# Substitutions at a nanobody interface with KapA

The site on KapA, a serine/threonine kinase-associated protein from Myxococcaceae, poses a problem of mixed chemistry. An exposed strand offers backbone hydrogen bonds, while a neighboring helix and loop present nonpolar side chains interspersed with charged ones. A nanobody must accommodate all of these, mainly through its CDR3 loop.

Target sequence: MDMLPQPSRTLKFDGFWRWLQEHTQCILRCGSVDAMLYDHDDFHWVVLEEDRQHIIQVLKGKVLVGELVMAGREVTEVNVAPDPDSGTQGHFLVELMGGPKEDPQVLYHFIMAHGIDPAPGHKDLKH

Starting nanobody: EVQLVESGGGLVQPGGSLRLSCAASGSIFSIKAMAWYRQAPGKGRELVAGITSDGTTDYADSVKGRFTISRDNAKNTLYLQMNSLRPEDTAVYYCAFEIEEPRFDGTVVYWGQGTLVTVSS

Folding the sequences together gives this model.
Amino acid sequence: MDMLPQPSRTLKFDGFWRWLQEHTQCILRCGSVDAMLYDHDDFHWVVLEEDRQHIIQVLKGKVLVGELVMAGREVTEVNVAPDPDSGTQGHFLVELMGGPKEDPQVLYHFIMAHGIDPAPGHKDLKH
Amino acid sequence: EVQLVESGGGLVQPGGSLRLSCAASGSIFSIKAMAWYRQAPGKGRELVAGITSDGTTDYADSVKGRFTISRDNAKNTLYLQMNSLRPEDTAVYYCAFEIEEPRFDGTVVYWGQGTLVTVSS
């Protein structure tokens, strides 16, 4: 039985993507059904658009270590919820949904160190 | 940050009534729509009733004539009056506010955590 967590927020892809460009330091993990990229001490993350594709790269120095190429136009909604596996760390699961509307599928996911809406009165915090 | 808290669920006999409430708090720029959804075990989440900012309401066919959505703008509170309840109304009920968010150049749907309604003899 597939049991998706109850989202606390639902966003459009473009809003999430714009937010992500300012919060790349907060990426802990991302992937699709076929591939996973993990953060590491020596890694930094770059997000970019090329040929109508939304690209997540992880680098060590100037060396490309890994890349996730997303078809952002196939994403119908973005669901955000606290990550149930994070315990007290306060991480967030972001699921990028697509597929048929009667049978939505998770196309891509992110684990983020911080949620999208920080507490009132706080600036957006980095990892 | 916008938070939604549902209340009013419980155990009720068939034919009974319940009134659900959803209180919204936080910095709310502009509410475009509000709605109640429900999810029965093993099923997907379905729209029960919605109300747009202009006051237009919509109901699922299965609840028309039995359920009434309403709101109190002064309290940022959404209500669902549920009459003539049936066992098939058993579900977790979620409120949702569609709120315009300038940071995202569009709307964000905020969800509550849900309140359980059980209709059983």

All structures and binding outcomes here are computed, not measured in the laboratory. Nanobody numbering is sequential along the chain.

In the starting model, binder V109 and framework residue W111 pair with the target strand, while V108 and Y110 lie against its side chains. Binder F104 rests on target G15, W19 and I116, flanked by salt bridges from R103 to target D117 and from D105 to target R18. Each variant is compared with the reference, the best design up to that point.

## Y110W

For Y110W, the predicted binding verdict is unfavorable. The original tyrosine packs against target R9, but the tryptophan variant has no reliable pose. The larger indole may fit poorly beside that arginine. Tyrosine stays.

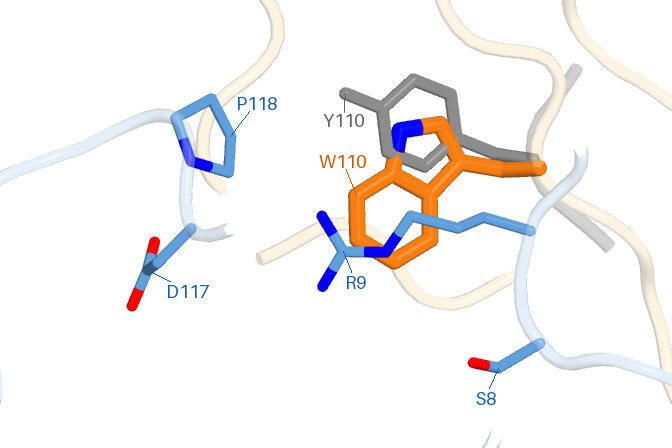
Binder Y110W near target S8, R9, D117 and P118, with the old side chain gray, the new one orange and target residues blue. Only one of the repeated predictions is pictured each time, with dashes for its possible hydrogen bonds; the text goes by what most predictions agree on, which may be fewer bonds.

## V109E

Given V109E, the binder is predicted to bind much worse. Valine 109 makes a backbone hydrogen bond with target T10, and with glutamate the complex cannot be placed with confidence. Glutamate has the same backbone groups, so its charge or weaker strand preference is a plausible cause. Valine is kept.

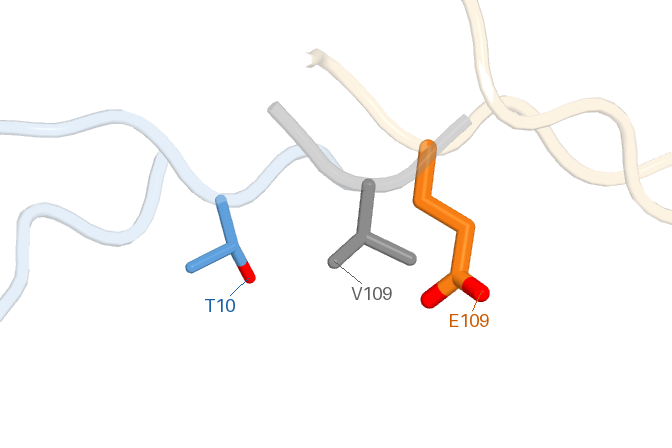
Binder V109E beside target T10.

## R103F and V108T

Together, R103F and V108T make predicted binding much weaker. Phenylalanine cannot preserve the salt bridge to target D117, and threonine puts a hydroxyl where valine packed against target R9 and L11. No dependable pose emerges, and either substitution could be responsible. Neither is kept.

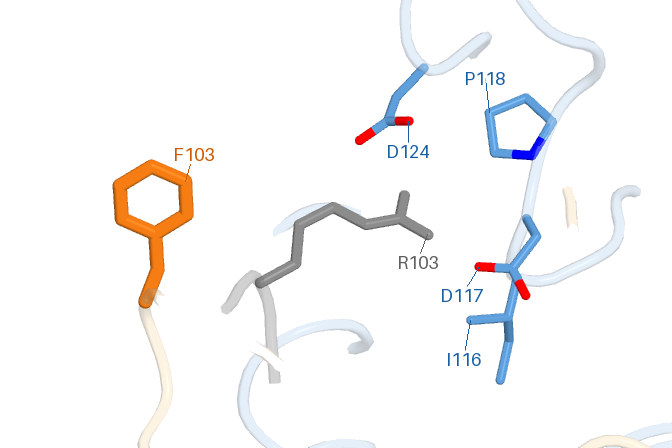
R103F, overlaid on the earlier pose, near target I116, D117 and P118.

## Y110R

The Y110R variant is expected to bind far less avidly than the reference. It replaces the ring lying against target R9 with another positive charge. Repulsion is a reasonable inference, although the modelled pose is too uncertain to show it. The reference stands.

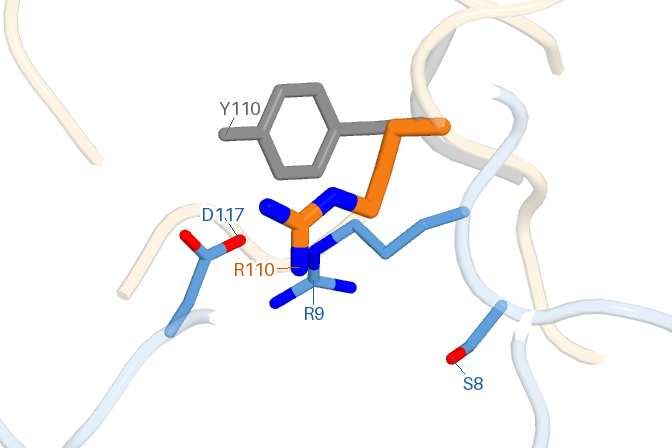
Y110R, overlaid on the earlier pose, near target S8, R9 and D117.

## R103Y and V108Q

With R103Y and V108Q, the computed verdict is strongly unfavorable. The pair removes the charge facing target D117 and introduces a polar amide where valine touched target R9 and L11. The resulting pose is unreliable, and the two effects cannot be separated. Both are discarded.

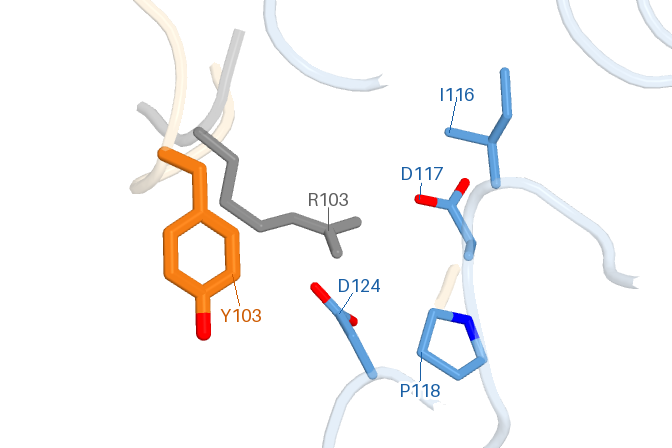
R103Y, overlaid on the earlier pose, near target I116, D117 and P118.

## R103K and Y110N

If the binder receives R103K and Y110N, it is expected to bind much worse. Lysine retains a charge that could pair with target D117, while asparagine offers less surface to target R9 than tyrosine does. Keeping that charge is evidently not enough, but without a trustworthy pose the cause remains open. The reference is unchanged.

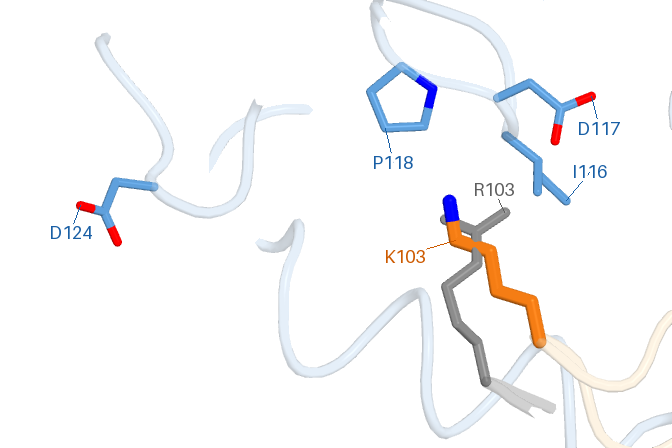
R103K near target I116, D117 and P118.

## F104Y and V108L

F104Y with V108L makes predicted binding weaker. The first adds a hydroxyl to the ring resting on target G15, W19 and I116, and the second lengthens the side chain against target R9 and L11. Burying a hydroxyl could be costly, but the pose is uncertain and neither substitution is tested alone. Both are dropped.

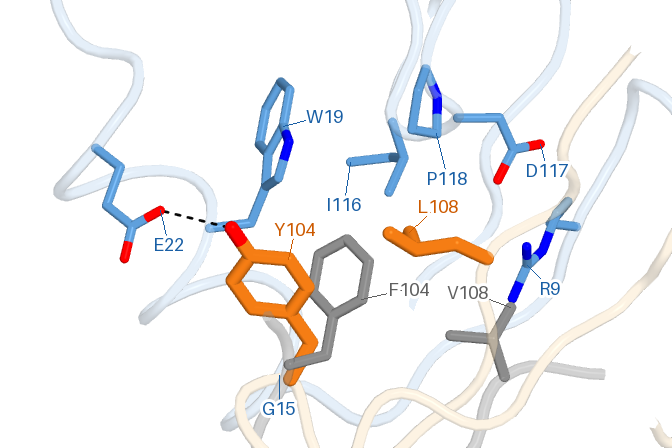
F104Y and V108L near target R9, G15, W19 and I116.

## R103G

The R103G variant is predicted to bind more avidly than the reference. The salt bridge to target D117 disappears, and glycine makes no steady contact of its own. However, binder F104 now reaches target L11, and binder D105 gains a backbone hydrogen bond with target R18.

Exposed salt bridges often contribute little because water competes for both charges. Removing this arginine may let the neighboring residues settle more closely. R103G enters the reference.

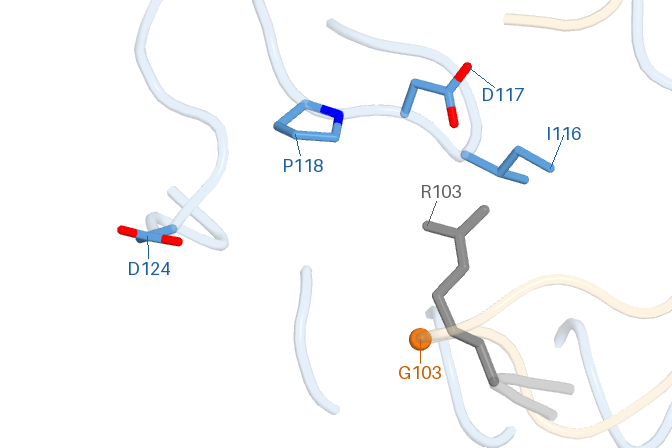
R103G near target I116, D117 and P118.

## V109L and Y110E

For V109L with Y110E, the predicted verdict is favorable. Leucine preserves the backbone bond to target T10 and adds side-chain packing against it. Glutamate still lies along target R9 and now forms a salt bridge with it, as does binder E101. Meanwhile, binder D105 loses its packing and backbone bond with target R18.

Better coverage of the strand and complementary charge may both contribute. The pair is carried forward.

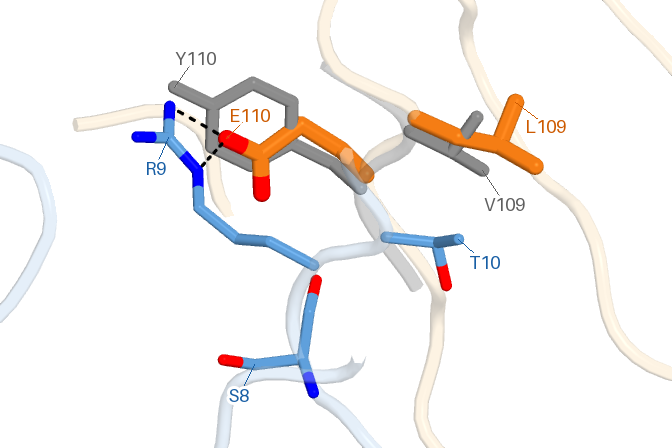
V109L and Y110E beside target S8, R9 and T10.

## G103W and E110Q

Given G103W and E110Q, the binder is predicted to bind better. Where glycine only grazed target W19, tryptophan packs against the target loop at I116, D117 and P118. Glutamine trades the salt bridge with target R9 for hydrogen bonds to R9 and the backbone of S8, while still packing on R9.

The pose shifts, separating binder E101 from target R9 and binder F104 from target I116. The broad indole plausibly compensates by covering the loop, though its share cannot be isolated. Both substitutions join the reference.

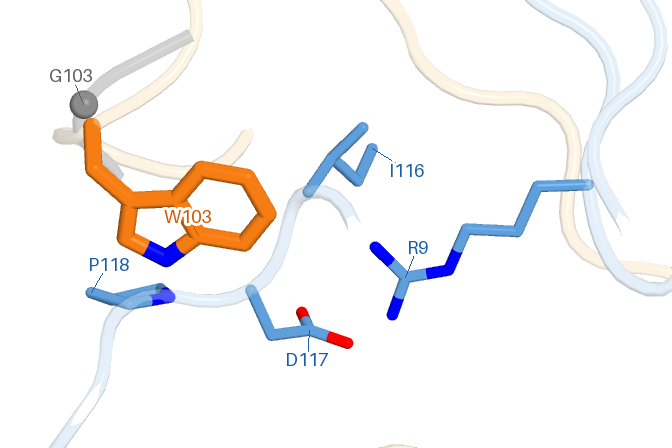
G103W near target R9, I116, D117 and P118.

## W103L and D105N

W103L and D105N together make predicted binding much weaker, and no credible pose remains. Leucine offers less surface than the indole that covered target I116, D117 and P118, and asparagine lacks the charge that paired with target R18. Either loss could matter. Tryptophan and aspartate are retained.

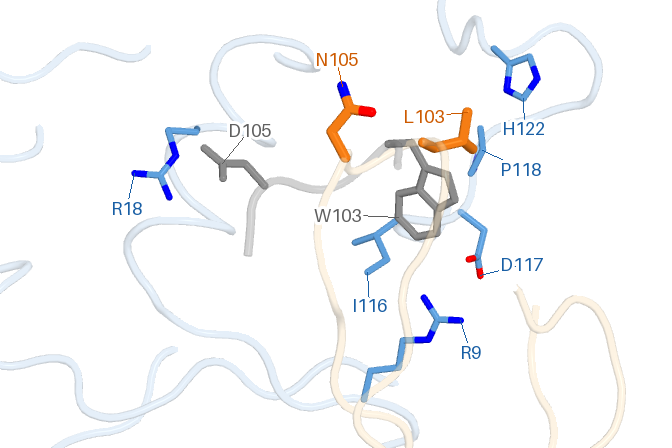
W103L and D105N, overlaid on the earlier pose, near target R18, I116, D117 and P118.

## D105E and T107I

The variant with D105E and T107I is expected to bind about as well as the reference. Glutamate reproduces the packing and salt bridge that aspartate makes with target R18. Isoleucine, like threonine, only brushes target T10, L11 and K12, so its added nonpolar surface finds little use. Neither is adopted.

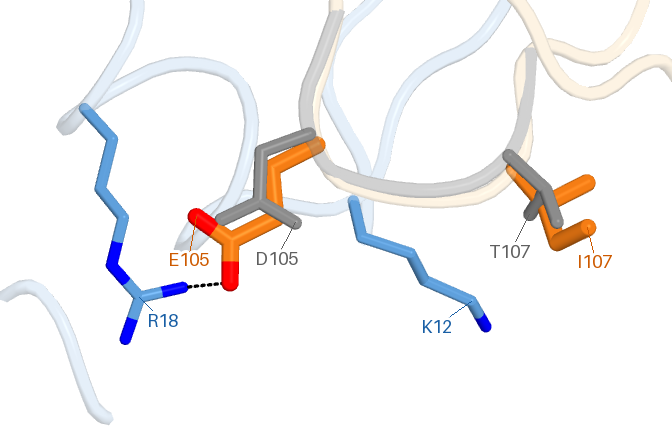
D105E and T107I near target K12 and R18.

## V108M and Q110F

For V108M with Q110F, the computed verdict is favorable. Methionine maintains valine's packing against target R9 and L11. Phenylalanine gives up glutamine's hydrogen bonds but still packs on R9. Elsewhere, binder W103 gains contact with target W19, and binder F104 regains target I116.

Closer nonpolar packing across the loop appears to outweigh the lost polar bonds, although neither substitution can take sole credit. Both pass into the reference.

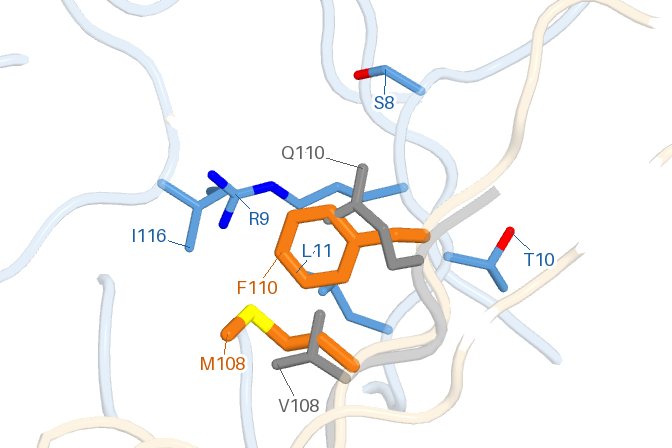
V108M and Q110F near target S8, R9, L11 and I116.

## W103H

If the binder is given W103H, it is predicted to bind much worse. Tryptophan spans target W19, I116, D117 and P118, whereas histidine packs only against P120. Binder F104 also loses target F16, and a new contact between binder M108 and target I116 does not compensate.

This single substitution suggests that the smaller, more polar ring cannot bridge the target helix and loop as indole does. Tryptophan remains.

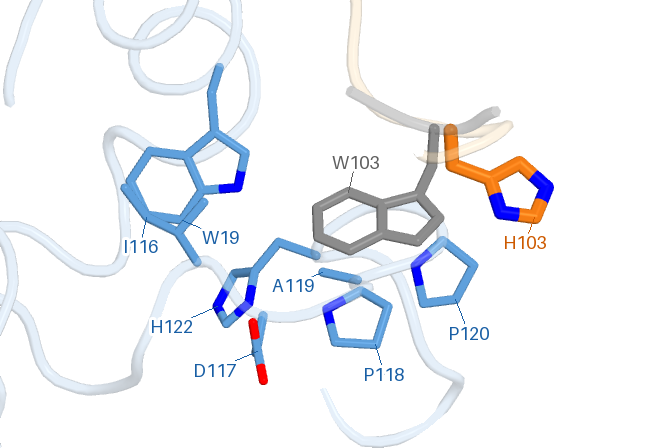
W103H near target W19, I116, D117, P118 and P120.

## F110I

F110I leaves predicted binding essentially unchanged. Isoleucine packs against target R9 as phenylalanine does, so an aromatic ring seems dispensable here. Binder V2 gains a backbone hydrogen bond with R9, while binder W103 loses target W19 and binder M108 loses R9. Phenylalanine is kept.

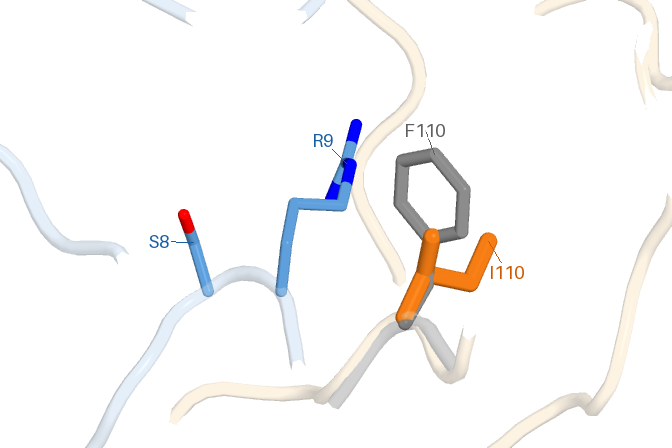
F110I beside target S8 and R9.

## The resulting design

The best design carries R103W, V108M, V109L and Y110F. It is predicted to bind far better than the starting nanobody, with a confidently modelled interface.

Final sequence: EVQLVESGGGLVQPGGSLRLSCAASGSIFSIKAMAWYRQAPGKGRELVAGITSDGTTDYADSVKGRFTISRDNAKNTLYLQMNSLRPEDTAVYYCAFEIEEPWFDGTMLFWGQGTLVTVSS

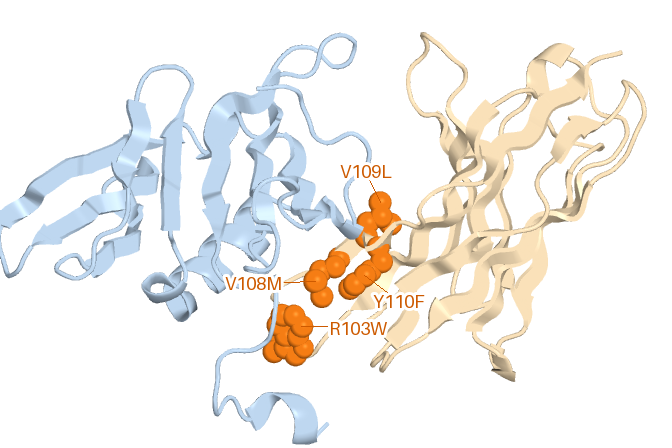
The whole final complex, with the target pale blue, the binder pale orange and side chains that differ from the start as orange spheres.

## What the site asks of a binder

The predictions favor strand pairing beside a broad nonpolar contact. Binder L109 and W111 bond to the target backbone at T10 and S8, while framework R45 and Y94 meet target Q6. Binder W103 covers target W19 and the loop from I116 to P118, and F104 sits among target L11, G15, F16, W19 and I116.

Around these rings, the models favor an acidic residue at binder position 105 facing target R18, and nonpolar side chains such as methionine at 108 and leucine at 109. Position 110 accepts phenylalanine or isoleucine against target R9, and glutamate and glutamine also appear there in improved variants. A salt bridge to target D117 seems unnecessary.

The clearest substitutions to avoid are histidine for tryptophan at 103, glutamate at 109, and arginine or tryptophan at 110. Polar residues at 108, tyrosine at 104 and asparagine at 105 are also suspect, although their predicted losses come only from paired substitutions.